# Designing a minibinder for a Sphingobium PqqD family protein

The target is the PqqD family protein of the HPr-rel-A system from Sphingobium subterraneum.

Target sequence: MTHYRPAGKDALVVRSLDGFTLLYHRPSGQTHLVASPVPEIIQVLQKVDADISTLYEVLAHDFDLGDRAEAIAELTHHVDALVALGLIRPA

Starting binder: MSREINLFGVGEDDEIGRKIAEKIKENLPEILKSESRVDKLKEVLREVFKELEEKNLKIESMSIGEIAEIFSIRIKVKEEN

Co-folded model of the target and the binder:
Amino acid sequence: MTHYRPAGKDALVVRSLDGFTLLYHRPSGQTHLVASPVPEIIQVLQKVDADISTLYEVLAHDFDLGDRAEAIAELTHHVDALVALGLIRPA
Amino acid sequence: MSREINLFGVGEDDEIGRKIAEKIKENLPEILKSESRVDKLKEVLREVFKELEEKNLKIESMSIGEIAEIFSIRIKVKEEN
């Protein structure tokens, strides 16, 4: 089971929009426009290293994620994108 | 003088960030429904900078990519005093 963690502890500047979140990534100088569940994934990983199943379980306590298999597939796609962008990394 | 805009950070670019957020909110349904979401987002951002030309900020370059509905944005501007 691959666990993930943030790439840097103080690397992101966060500004909430109405319905979206802006992330400024200091090391790369890039700004990312994201929606749920991406900010929530990042918040979880700032507290604990987690695999996809753990991310699902934590987020499902506070949010209706729908069908488990579909939610895990969506989380996997988001996590893969965050790794590709350098915002999180495999542990 | 050329500089990269901290579009979405806090501090000196806060007014710019608020204008961008308002314009994105106004156009969000159209951006998400567009056949080219990246191109529509570029159009929206260029409109913001047209409004900011009075502050002598002109877009020198704009780069937007999209992965899994995450838009990654860099804008470099030329500033005149």

All structures and binding outcomes here are computed predictions, not measurements.

## The first helix and the pairing strand

Problem: Binder K25, in helix 1, forms a salt bridge with target D18. L41 in helix 2 has no steady contact, and I67 in strand 2 packs against target A81 and L85. What does K25Y+L41Y+I67L do?

Solution: The modelled interface deteriorates, so the start remains the running best. Y25 lies against target D18, G19 and F20 with a backbone hydrogen bond to D18, but cannot pair charges, while L67 loses target L85. Either loss may matter.

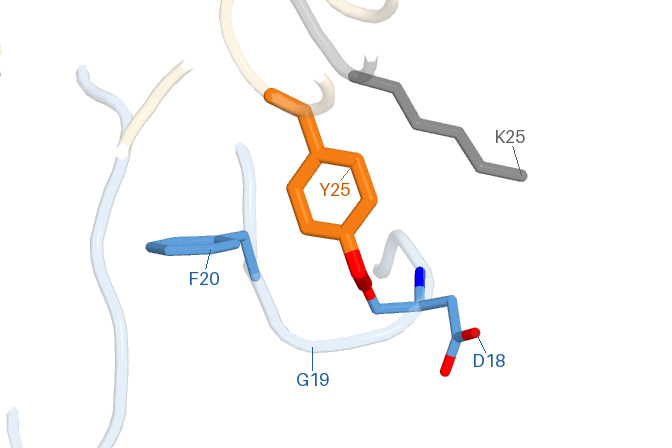
K25Y beside target D18, G19 and F20, with the old side chain gray, the new one orange and target residues blue. Here and below, any dashes link polar atoms that lie close in one sampled model; the text goes by what most predictions agree on, which may be fewer bonds.

Problem: In binder strand 3, F71 and I73 pair backbones with target L33 and T31, and F71 also packs against L33. Loop residue E69 only grazes it. How does E69I+F71I+I73H fare?

Solution: It comes out far behind in the prediction, with no reliable placement. Altering two side chains of the pairing strand may unsettle it.

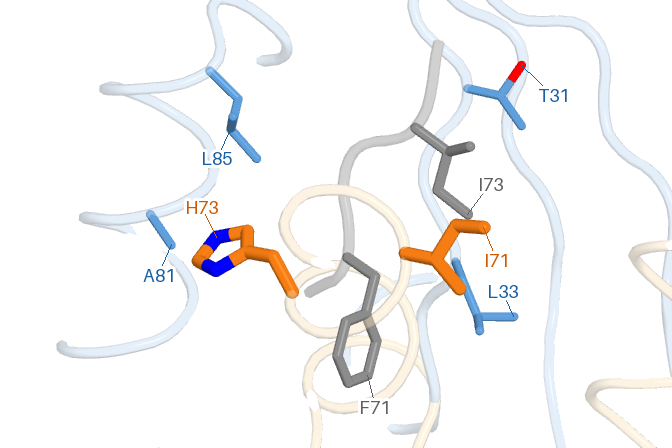
I73H and F71I, overlaid on the earlier pose, near target T31, L33, A81 and L85.

Problem: Binder S72 hydrogen-bonds to target H32, next to F71 on target L33. What follows from F71V+S72R?

Solution: The variant is predicted to diminish binding sharply and finds no convincing pose. Valine offers less packing surface, and arginine may be too long for serine's place.

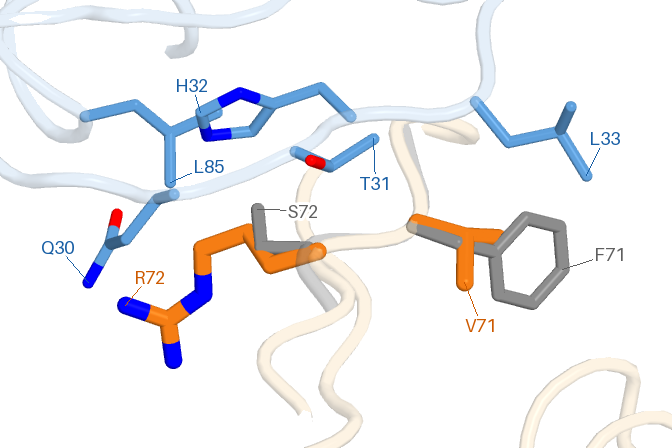
S72R and F71V near target Q30 to L33 and L85.

Problem: Binder loop residue D14 forms a salt bridge with target R15, and I73 pairs with target T31. What about D14P+I73H?

Solution: The modelled interface deteriorates severely, leaving no dependable pose. Proline removes the charge and restricts the loop, though I73H is also a suspect.

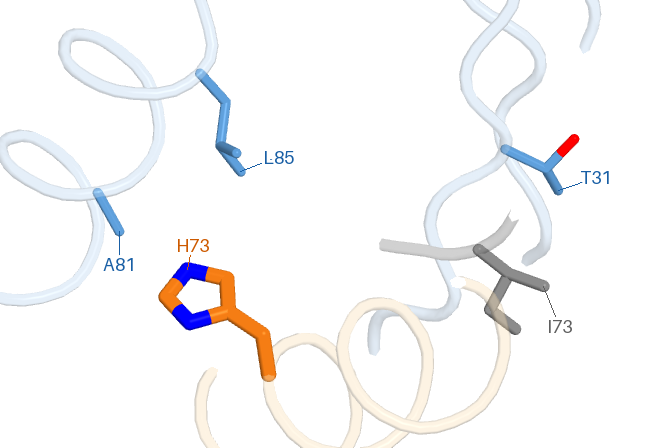
I73H, overlaid on the earlier pose, near target T31, A81 and L85.

Problem: D14W+L41Y+I73H changes the same partners of target R15 and T31, plus the noncontacting L41. Where does it land?

Solution: It falls far behind in the prediction, again without a trustworthy pose. The recurring I73H suggests that histidine suits this strand poorly, but it never appears alone.

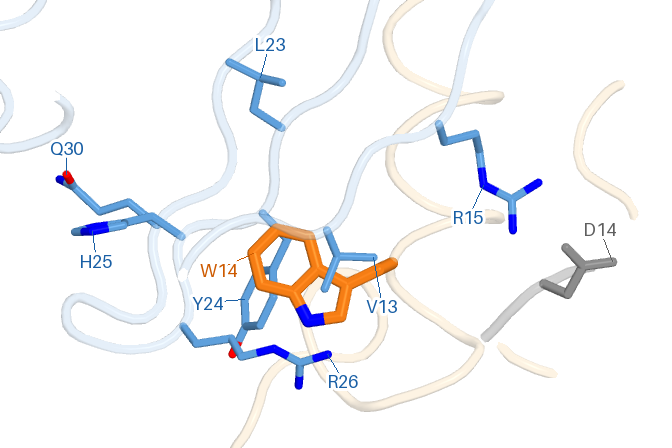
D14W, overlaid on the earlier pose, near target V13, R15, Y24 and R26.

Problem: Binder A21 in helix 1 touches target L17, and loop residue E69 brushes target L33. What does A21L+E69D bring?

Solution: The modelled interface improves, making this the running best. L21 reaches target L17, F20 and L22, while D69 hydrogen-bonds to target H78, which binder A68 now contacts too. Fuller hydrophobic packing and a shorter, better placed acid could both contribute.

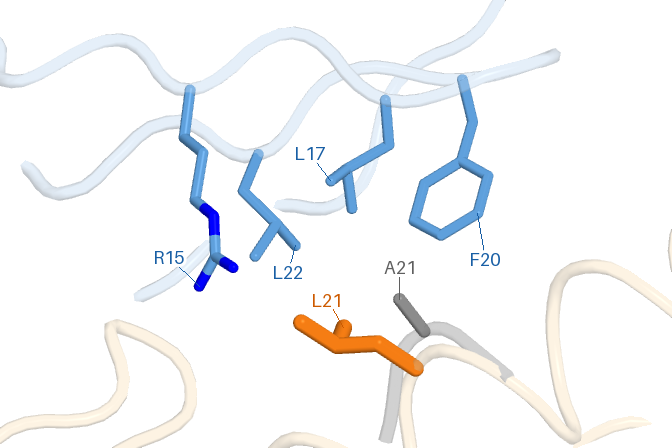
A21L beside target L17, F20 and L22.

## The loops and the contact with target F20

Problem: Binder loop residue F8 nestles among target V13, R15, L22, L23 and Y24. K25 bridges to target D18, and I73 bonds to target Q30 and T31 while touching L33. How does F8I+K25W+I73Q compare?

Solution: It is predicted to diminish binding greatly, and no pose is credible. An aromatic ring, a charge and a hydrophobic strand residue vanish together, so the cause is unresolved.

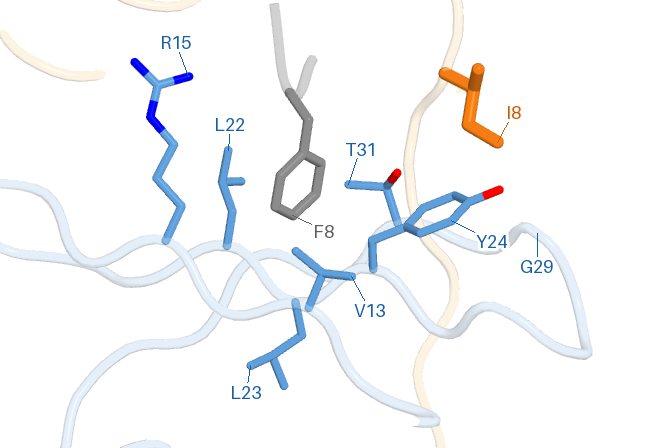
F8I, overlaid on the earlier pose, among target V13, R15 and L22 to Y24.

Problem: Binder V10 and S36, in loops, and G65, in strand 2, lack steady target contacts. What happens with V10L+S36N+G65E?

Solution: The variant comes out ahead in the prediction and becomes the running best. L10 makes a backbone hydrogen bond to target R15, and binder N6 and F8 gain contacts with target T31. N36 and E65 stay out of contact. The loop may sit better, although no single replacement can be credited.

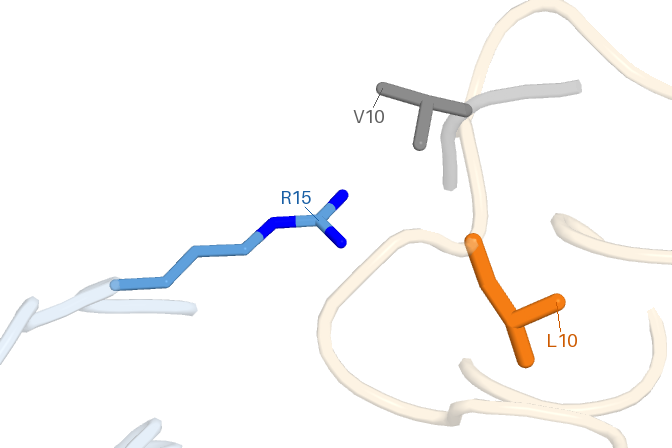
V10L beside target R15.

Problem: Binder L28 in helix 1 rests on target F20, while D14 now has no steady partner. What does D14A+L28K do?

Solution: It is predicted to diminish binding. K28 touches target G19 and F20 and bonds to the D18 backbone, but binder N6 and L10 lose their bonds to target T31 and R15. Lysine may suit the aromatic surface less well than leucine.

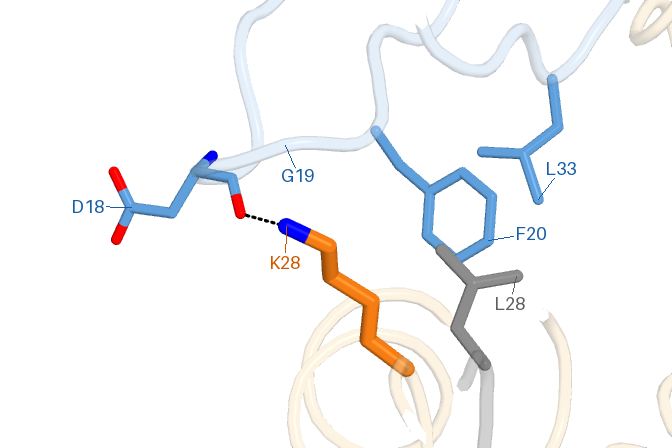
L28K near target D18, G19, F20 and L33.

Problem: I5F+L28K+E79K changes the leucine on target F20 and two noncontacting residues, in a loop and strand 3. What results?

Solution: The modelled interface deteriorates. K28 meets target G19 and F20, F5 and K79 find no partners, and the same two loop bonds disappear, hinting that lysine shifts the binder's seating.

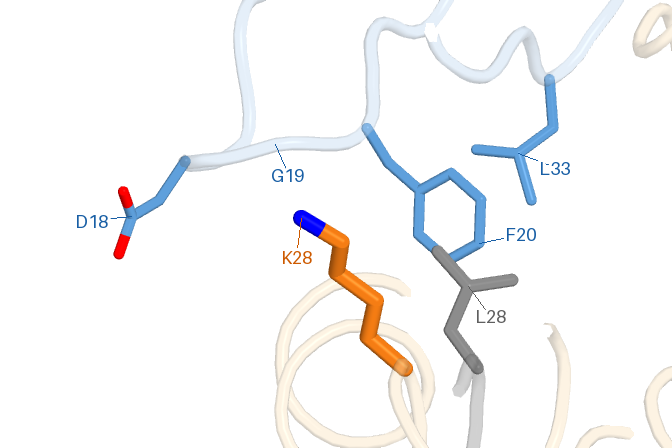
L28K beside target G19 and F20.

Problem: D14A+L28K+I64V again replaces the partner of target F20, along with noncontacting D14 and strand 2 residue I64. How does it fare?

Solution: It comes out far behind in the prediction. Contacts resemble those of D14A+L28K, though K28 lacks its bond to target D18. The extra drop points to I64V, perhaps through the binder's own packing, since V64 makes no steady target contact.

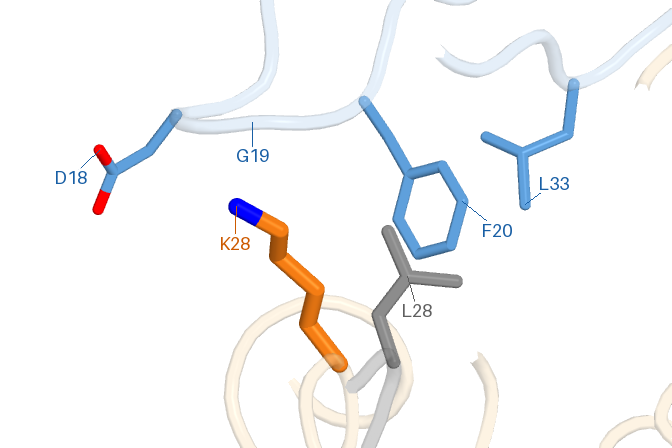
L28K with target D18 to F20 and L33.

Problem: E4D+L28K pairs the replacement at target F20 with one at noncontacting E4 in strand 1. What is the outcome?

Solution: The modelled interface deteriorates markedly. K28 bonds to the target D18 backbone, yet both loop bonds go again, and binder L32 moves from target A35 to F20. L28K is the common suspect, but the contacts do not explain the size of this drop.

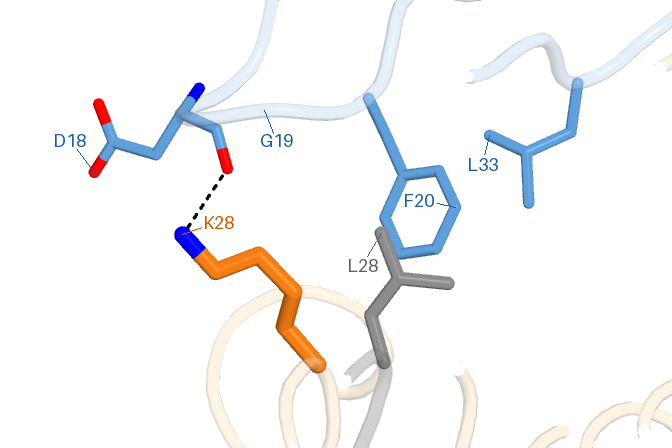
L28K facing target D18, G19 and F20.

## The strand's side chains and the N-terminal loop

Problem: Binder L10 bonds to target R15, F71 pairs with and packs against target L33, and R74 in strand 3 skims target Q30. What does L10Q+F71Y+R74N do?

Solution: It is predicted to diminish binding substantially. Y71 keeps its pairing and adds target F20, and N74 still skims Q30. However, Q10 loses contact, binder F8 loses its bond to target R15, and the K25 salt bridge breaks. A displaced loop may outweigh the added packing.

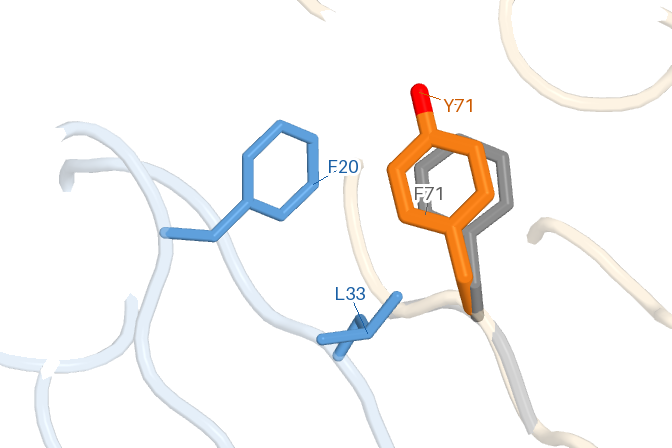
F71Y beside target F20 and L33.

Problem: Binder L32 in helix 1 touches target A35, while S72 touches target Q30 and bonds to H32. How does L32Y+S72D compare?

Solution: The variant comes out behind in the prediction. Y32 keeps target A35, but D72 loses the H32 bond and only grazes target Q30 and T31. Serine's small hydroxyl probably fits better.

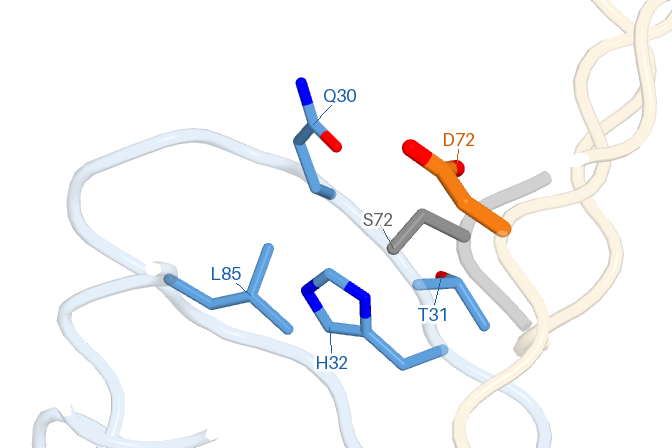
S72D near target Q30, T31 and H32.

Problem: Binder loop residue N6 hydrogen-bonds to target T31. Nearby I5 and M1, in strand 1, have no steady contacts. What follows from M1G+I5F+N6S?

Solution: It is predicted to boost binding and becomes the running best. None of the new residues holds a steady contact, but binder L21 regains target F20 and I24 regains target L33. The benefit may be indirect, and the N6 bond appears dispensable.

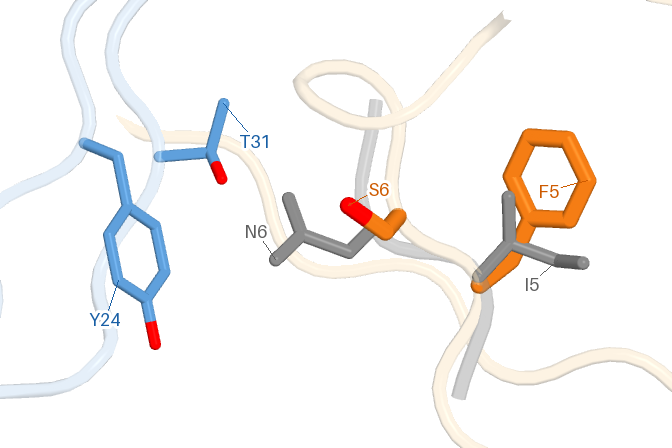
N6S and I5F near target Y24 and T31.

Problem: Binder loop residue G9 brushes target R15, L28 packs against target F20 and L33, and S72 bonds to target H32. What about G9E+L28T+S72R?

Solution: The modelled interface deteriorates heavily. E9 grazes target Y24, T28 loses target L33, and R72 touches H32 without bonding. Binder F8 also loses target R15 and L23, perhaps because the loop needs glycine's flexibility.

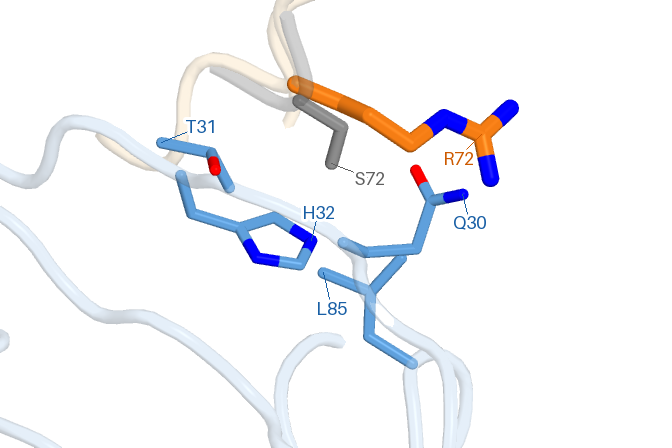
S72R near target Q30, T31 and H32.

Problem: Binder F8 packs among target V13, R15 and L22 to Y24, and loop residue A68 rests on target H77 and H78. What does F8V+A68S do?

Solution: It comes out behind in the prediction. V8 loses target L23, S68 barely reaches the histidines, and both the L10 bond and the K25 salt bridge disappear. Smaller or more polar side chains probably pack these sites less well.

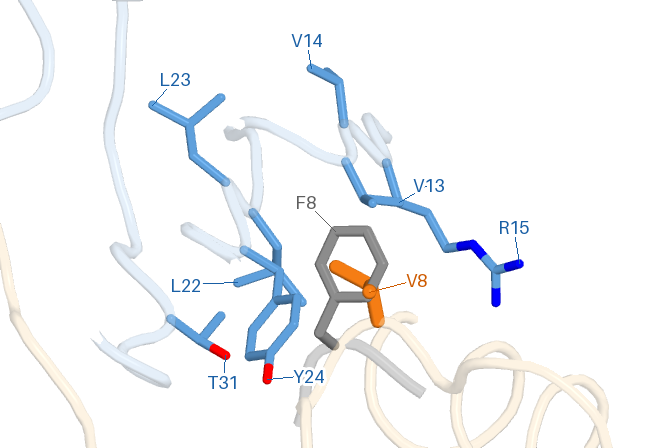
F8V among target V13, R15 and L22 to Y24.

## What the target asks of a binder

The overall best carries A21L+E69D, V10L+S36N+G65E and M1G+I5F+N6S, and comes out far ahead of the start in the prediction, with a confidently modelled interface.

Final binder: GSREFSLFGLGEDDEIGRKILEKIKENLPEILKSENRVDKLKEVLREVFKELEEKNLKIESMSIEEIADIFSIRIKVKEEN

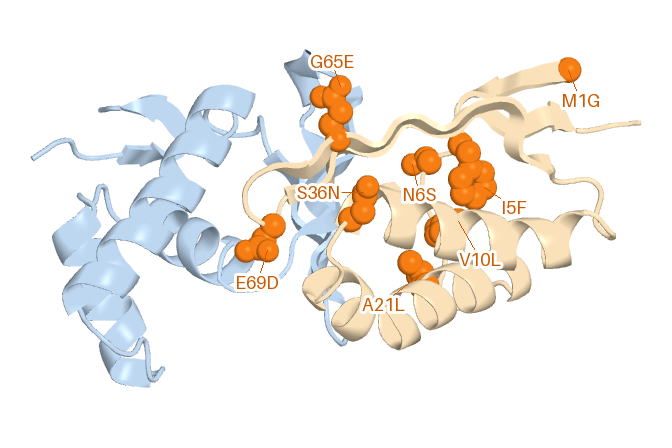
The final complex, target pale blue and binder pale orange, with side chains that differ from the start as orange spheres.

The predictions favor a binder strand that pairs with target Q30 to L33, with hydrophobic F71 and I73 and a small S72 bonding to target H32. Binder I70, never varied, packs among target V34, V38, A81, L82 and L85. Just before it, small A68 and the short acid D69 meet target H78.

On helix 1, they favor hydrophobic L21, I24 and L28 against target F20, and positively charged K25 beside target D18. In the N-terminal loop, they favor aromatic F8 on the target's strands and L10 bonded through the backbone to target R15.

Since replacements always came in groups, the warnings are inferences: avoid charged or polar residues at binder position 28, charges at 72, histidine or glutamine at 73, and smaller side chains at 8 and 71.